# Mutating a helical minibinder against an Acinetobacter DUF2845 protein

The target, a DUF2845 domain-containing protein from Acinetobacter: MKKLLLALALLSSANAFAVDARSIRTTTDIVEYNDSVGTMMSKLGRPDGKYEYSGRDARGKLVFFTDFYYSIDGLKYTITVLEGKIYRIQWER

The starting binder, 70 residues long: SAEEDLRQNDRNFRENVRPFQASVQANLAANPSPGSRAAILAQAREEFEQMKQYFQRKRRYYEEQRRRAQ

Modelled complex:
Amino acid sequence: MKKLLLALALLSSANAFAVDARSIRTTTDIVEYNDSVGTMMSKLGRPDGKYEYSGRDARGKLVFFTDFYYSIDGLKYTITVLEGKIYRIQWER
Amino acid sequence: SAEEDLRQNDRNFRENVRPFQASVQANLAANPSPGSRAAILAQAREEFEQMKQYFQRKRRYYEEQRRRAQ
């Protein structure tokens, strides 16, 4: 019983904090899935930071990701890049 | 700064070794036959070499940025 409650709490916490997005709208631009890193930085400016790490794609192949961090309009964005292009956009309050 | 990027690169490599090893151990546990074990370990050696080369390339890039800042 306690083990099940912990599992439910962990699942709820993960879902409550990060939200997937297809794009980021600014006053003048849209940053979206599959944009290059260069396009992203041209539109959003210098990120607050980055983190480079390895993971696996859907086929199990070793690949290398970079997470870029931006604060935009009170939201904390994490933009994940794979092979030089935006792979995933997430935000949290 | 280039110095901070160099330190972060070295930390990132070290932090990625454990999840990589854990994934190899999980794969071995899921595939216990001797043939599967040999194939999994051979692939793991190749993948670890790819990880080393990736972070070495990044390190060389940050070393060059440091040199240009001096």
């Amino acid at each position: 019983m306690k083990k099940l409650l912990l599992a439910l709490a962990l699942l709820s916490s993960a879902n409550a904090f990060a939200v997937d997005a297809r794009s980021i709208r600014t006053t003048t631009d849209i940053v979206e899935y599959n944009d290059s890193v260069g396009t992203m930085m041209s539109k959003l400016g210098r990120p607050d930071g980055k983190y480079e790490y390895s993971g696996r794609d859907a086929r199990g192949k070793l690949v290398f990701f970079t997470d870029f961090y931006y604060s935009i309009d009170g939201l904390k964005y994490t933009i994940t890049v794979l092979e030089g292009k935006i792979y995933r956009i997430q935000w949290e309050r | 700064s280039a110095e901070e990027d160099l330190r972060q690169n070295d930390r990132n490599f070290r932090e990625n070794v454990r999840p990589f090893q854990a994934s190899v151990q999980a794969n071995l546990a899921a595939n216990p036959s001797p043939g599967s074990r040999a194939a999994i370990l051979a692939q793991a050696r190749e993948e670890f070499e790819q990880m080393k080369q990736y972070f070495q390339r990044k390190r060389r890039y940050y070393e060059e940025q440091r040199r240009r800042a001096q």

The site lay on the target's strands, which offered charged side chains (Lys50, Glu52, Arg56), aromatic rings (Tyr51, Tyr53), the small polar Ser54 and a hydrophobic patch (Leu62, Phe64). The binder's first helix hydrogen-bonded along the stretch from Lys50 to Ser54, while its second covered the patch and paired with nearby charges.

All structures and outcomes here were computed, with no affinity measurements behind them. Each step was compared with the parent sequence, meaning the best design up to that point.

Step 1. Y54L scored far below the parent sequence. On the second helix, binder Tyr54 had rested against target Phe64, and with leucine the complex could not be modelled reliably. A smaller aliphatic side chain probably could not replace the broad contact between two rings.

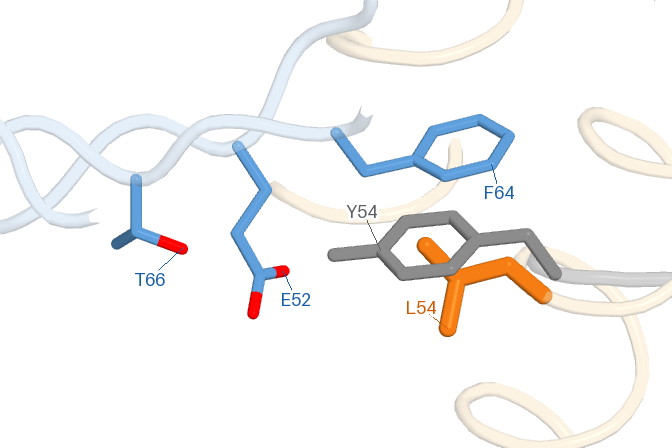
Y54L laid onto the parent pose near target Glu52, Phe64 and Thr66, with the old side chain gray, the new one orange and target residues blue. Only one of the repeated predictions is pictured each time, with dashes for its possible hydrogen bonds; a bond that most other predictions lack is treated as absent in the text.

Step 2. Q8E ranked worse. Gln8, on the binder's first helix, had hydrogen-bonded to the backbone of target Lys50, and the variant had no dependable pose. Glutamate has a similar shape but trades the amide's hydrogen-bond donor for a negative charge, which may have been unwelcome beside the strand.

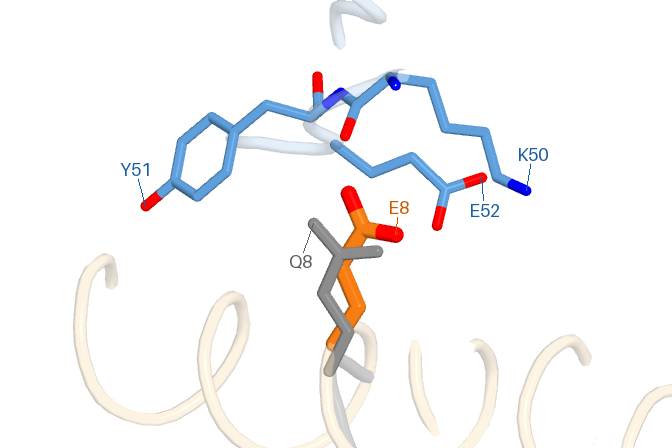
Q8E laid onto the parent pose beside target Lys50, Tyr51 and Glu52.

Step 3. M51I was predicted to stabilize the complex and was carried forward. Like methionine, isoleucine on the second helix covered target Leu62 and Phe64, but it also reached target Ser54, and binder Gln50 gained a contact with Leu62. The stiffer, branched side chain may have fitted this patch more snugly.

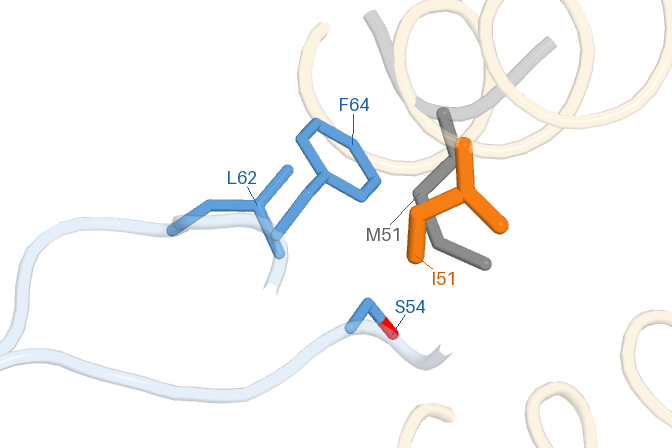
M51I with target Ser54, Leu62 and Phe64.

Step 4. E47T underperformed badly in silico. Binder Glu47, on the second helix, had formed a salt bridge with target Arg56 while lying against Leu62. Short, neutral threonine seemed ill suited to either job, though no trustworthy pose emerged to confirm this.

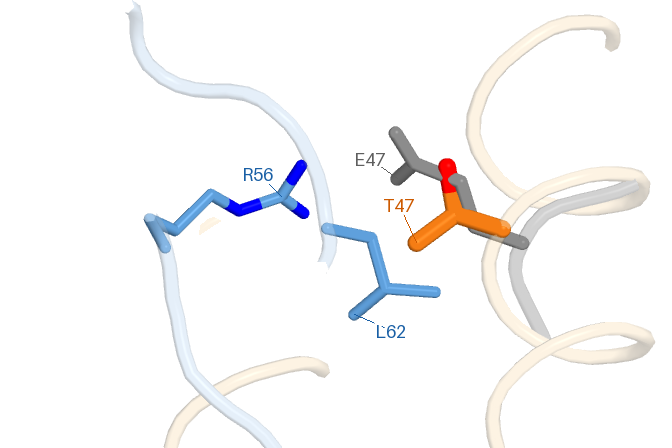
E47T laid onto the parent pose near target Arg56 and Leu62.

Step 5. K58E ranked far worse. Lys58 on the binder's second helix had paired with target Glu52, and reversing its charge left the binder's placement uncertain. Repulsion between neighbouring carboxylates was a likely cause.

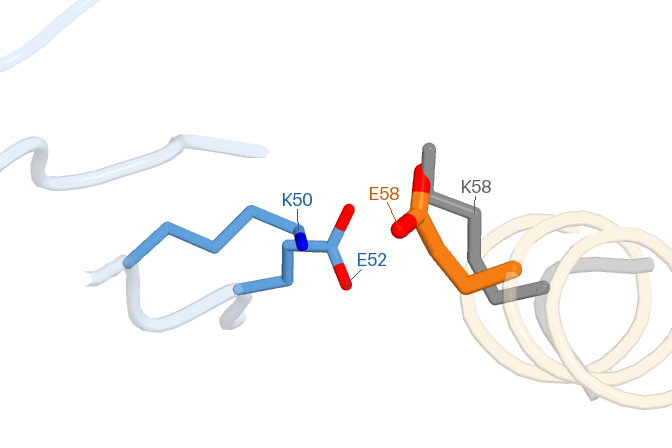
K58E laid onto the parent pose near target Lys50 and Glu52.

Step 6. Together, N12M and I51Y scored far below the parent sequence. Asn12, on the binder's first helix, had touched target Tyr51 and hydrogen-bonded to the Glu52 backbone, while binder Ile51 covered the hydrophobic patch. Methionine lacks the amide for that bond and tyrosine may have crowded the patch, but no reliable structure resulted and the two effects could not be separated.

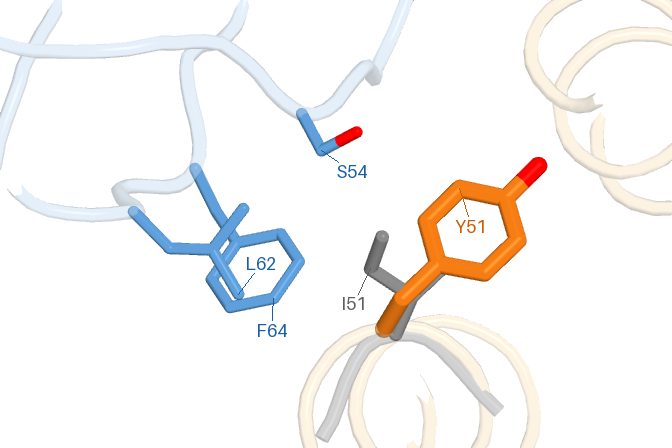
I51Y laid onto the parent pose among target Ser54, Leu62 and Phe64.

Step 7. Q8R with K58R was predicted to destabilize the complex. The pose shifted, and binder Arg8 lay against target Lys50 without glutamine's backbone hydrogen bond. Binder Arg58 kept the salt bridge to target Glu52, but both arginines brought positive charge close to Lys50, so either could have been repelled.

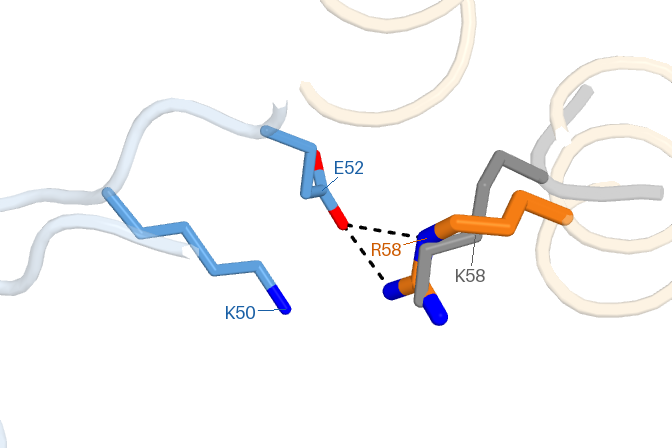
K58R with target Lys50 and Glu52.

Step 8. N16S ranked better and entered the parent sequence. On the first helix, binder Asn16 had leaned on target Tyr53 and hydrogen-bonded to both the backbone and side chain of Ser54. Serine kept only the backbone bond, and binder Gln8 lost its bond to target Lys50. These losses did not explain the gain, although a shorter side chain may have reached the strand with less strain.

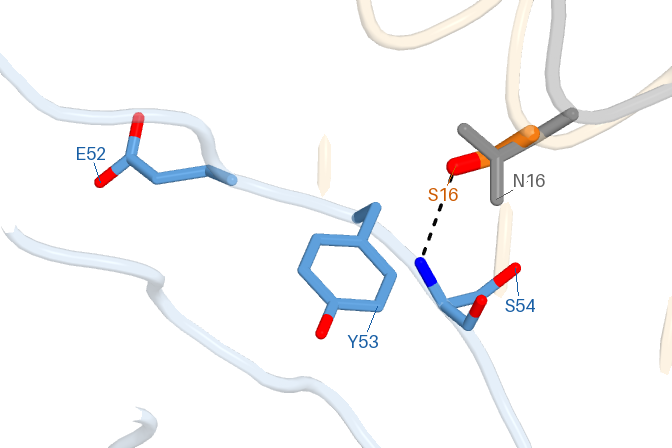
N16S beside target Glu52, Tyr53 and Ser54.

Step 9. The pair N12H and I51L ranked far worse. The binder adopted a different pose: its residue 12 left target Tyr51 for Phe17 and a hydrogen bond to Glu92, and its residue 51 left the hydrophobic patch for target Ala14 and Asn15. The move suggested a poorer fit at the original site, without showing which mutation was responsible.

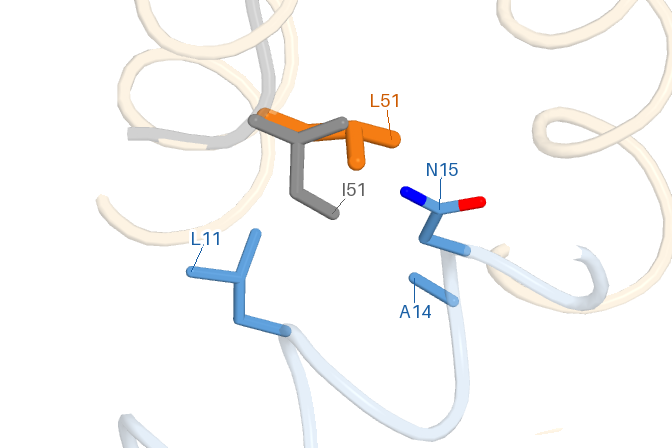
I51L near target Leu11, Ala14 and Asn15, with the old binder laid onto the new pose.

Step 10. N12F scored far below the parent sequence. Where asparagine had touched target Tyr51, the ring spread across Glu52, Tyr53, Ser54 and Phe64, and binder Ser16 lost its hydrogen bond to the target backbone. The broader packing apparently came at the expense of the polar fit along the strand.

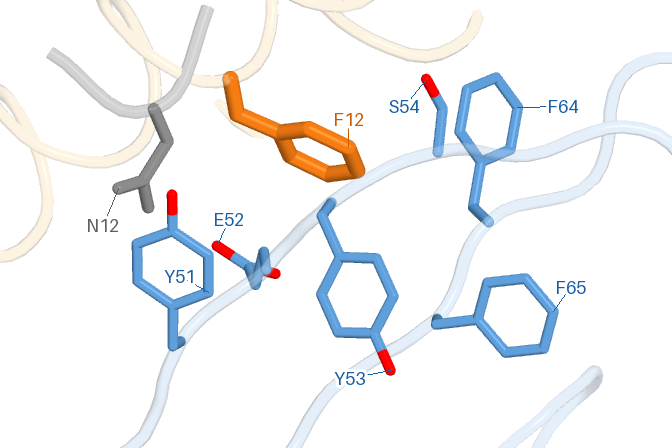
N12F with target Tyr51, Glu52, Tyr53, Ser54 and Phe64.

Step 11. S16A underperformed in silico. Lacking a hydroxyl, alanine lost the hydrogen bond to the backbone of target Ser54 and only grazed that residue. Contacts also disappeared between binder Ile51 and target Ser54, and between binder Phe55 and target Glu52, suggesting that the hydroxyl helped seat both helices.

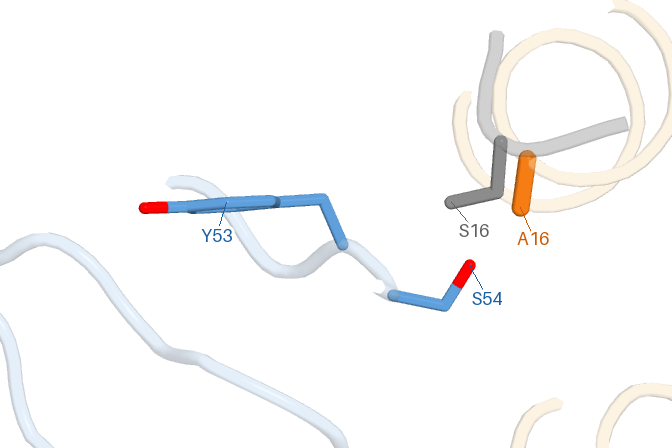
S16A beside target Tyr53 and Ser54.

Step 12. Q8A combined with S23E scored above the parent sequence, and both were kept. Binder position 8 had no persistent target contact before or after. Further along the first helix, Ser23 had also been unengaged, but glutamate formed a salt bridge with target Arg56. That pairing was a plausible source of the gain, though neither mutation was tested alone.

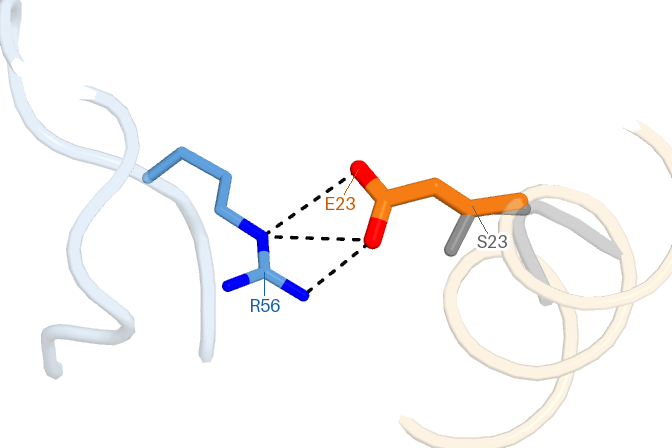
S23E with target Arg56.

Step 13. N12M ranked worse. Methionine lay against target Tyr51 and Glu52 but could not reproduce asparagine's hydrogen bond to the Glu52 backbone, and binder Tyr62 also lost its bond to Glu52. Nonpolar contact seemed a poor exchange for these polar links.

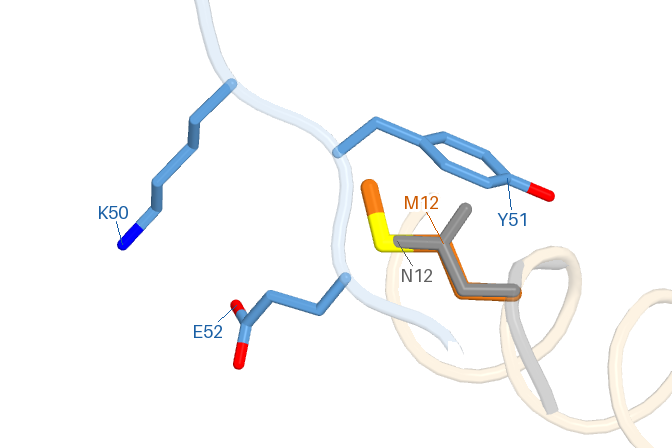
N12M beside target Lys50, Tyr51 and Glu52.

Step 14. I51M with Y54L was predicted to destabilize the complex greatly. The pose shifted, and neither position stayed in regular contact with the target. Binder Gln50 and Phe55 also came away from target Leu62 and Glu52, respectively. Methionine and leucine had each been the poorer choice separately, consistent with both positions helping to anchor the second helix.

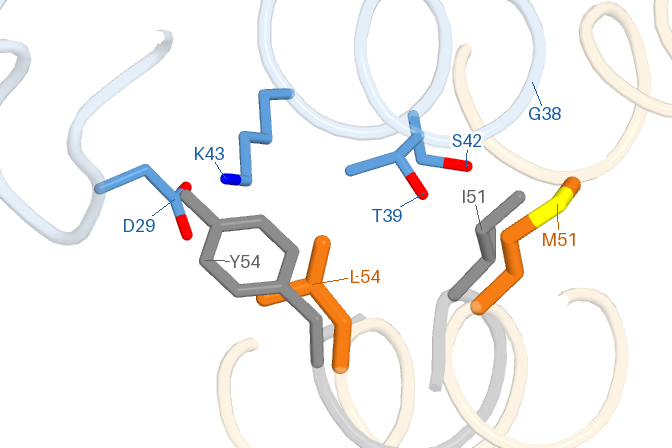
I51M and Y54L with target Asp29, Gly38, Thr39, Ser42 and Lys43, the old binder laid onto the new pose.

Step 15. N12R plus Y54F underperformed by a wide margin in silico. Binder Arg12 still touched target Tyr51, exchanged the Glu52 backbone bond for one to the Lys50 backbone, and formed a salt bridge with Glu52. Binder Phe54 stayed on target Phe64 and, along with Lys58, gained packing against target Glu52. However, binder Phe55 left Glu52, and binder Tyr62 lost a hydrogen bond to target Lys50. This mixed exchange did not readily explain so large a drop.

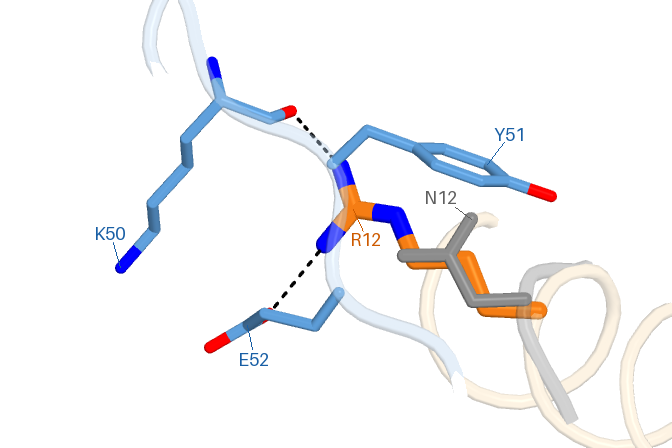
N12R beside target Lys50, Tyr51 and Glu52.

Step 16. With S16F, the design ranked far worse. The hydroxyl that had bonded to the backbone of target Ser54 was gone, and no convincing pose was found. Since alanine had cost less, the bulky ring probably added a clash where the helix ran close to the strand.

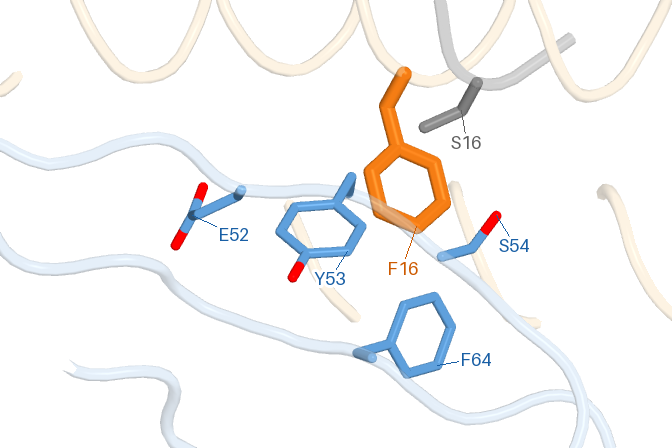
S16F laid onto the parent pose near target Glu52, Tyr53, Ser54 and Phe64.

Step 17. K58N scored about level with the parent sequence and was not adopted. The salt bridge to target Glu52 gave way to a glancing contact. That bridge therefore seemed dispensable here, suggesting that glutamate in step 5 had suffered mainly from its negative charge.

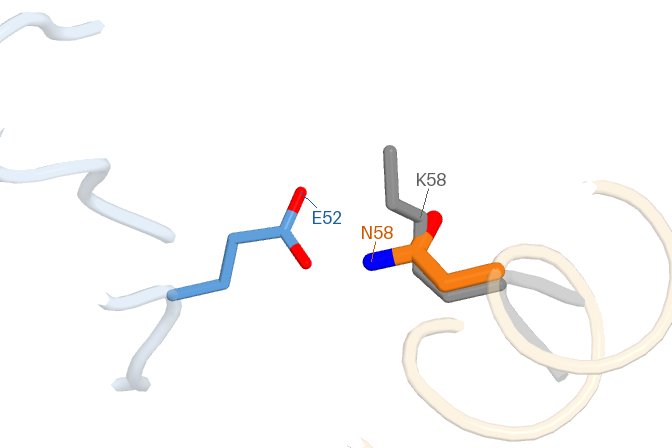
K58N with target Glu52.

Step 18. N12W with I51V scored far below the parent sequence. Binder Trp12 lay on target Tyr51 and Glu52 without the backbone hydrogen bond, while the shorter Val51 retained target Leu62 and Phe64 but no longer reached Ser54. Either loss could have contributed.

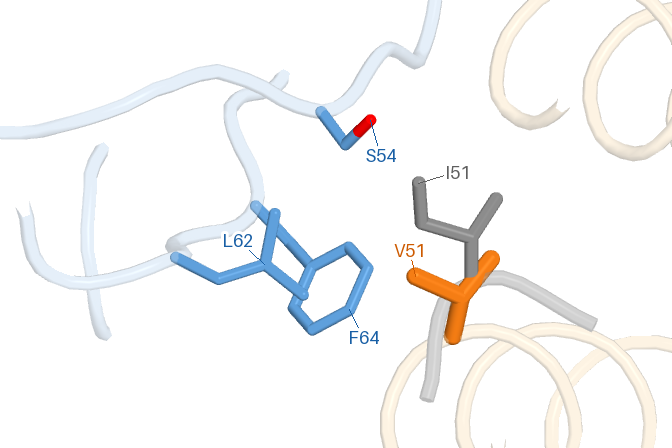
I51V with target Ser54, Leu62 and Phe64.

The best design came from step 12 and carried Q8A, N16S, S23E and M51I. It ranked far better than the start, and its interface was predicted with confidence.

Its sequence: SAEEDLRANDRNFRESVRPFQAEVQANLAANPSPGSRAAILAQAREEFEQIKQYFQRKRRYYEEQRRRAQ

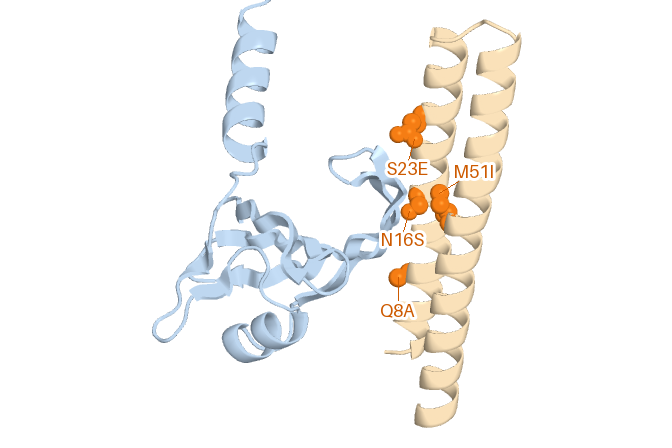
The whole final complex, with the target pale blue, the binder pale orange and side chains that differ from the start as orange spheres.

On the binder's first helix, the predictions favored compact polar side chains that could hydrogen-bond to the target backbone: Asn12 to target Glu52, and Ser16 to target Ser54. Every variant replacing Asn12 ranked lower, though most carried a second mutation, and serine outranked asparagine, alanine and phenylalanine at position 16. In the favored design, binder Glu15 also bonded to target Tyr51, and binder Glu23 joined Glu47 of the second helix in pairing with target Arg56.

On the second helix, the predictions favored keeping that acidic Glu47, with branched, hydrophobic Ile51 and aromatic Tyr54 over the target's Leu62 and Phe64 patch. Binder Gln50, Phe55 and Tyr62 supplied surrounding contacts but were never varied, while position 58 accepted lysine or neutral asparagine. The changes to avoid in the binder, according to the models, were bulk at 12 or 16, leucine at 54, threonine at 47, negative charge at 8 or 58, and a pair of arginines beside target Lys50.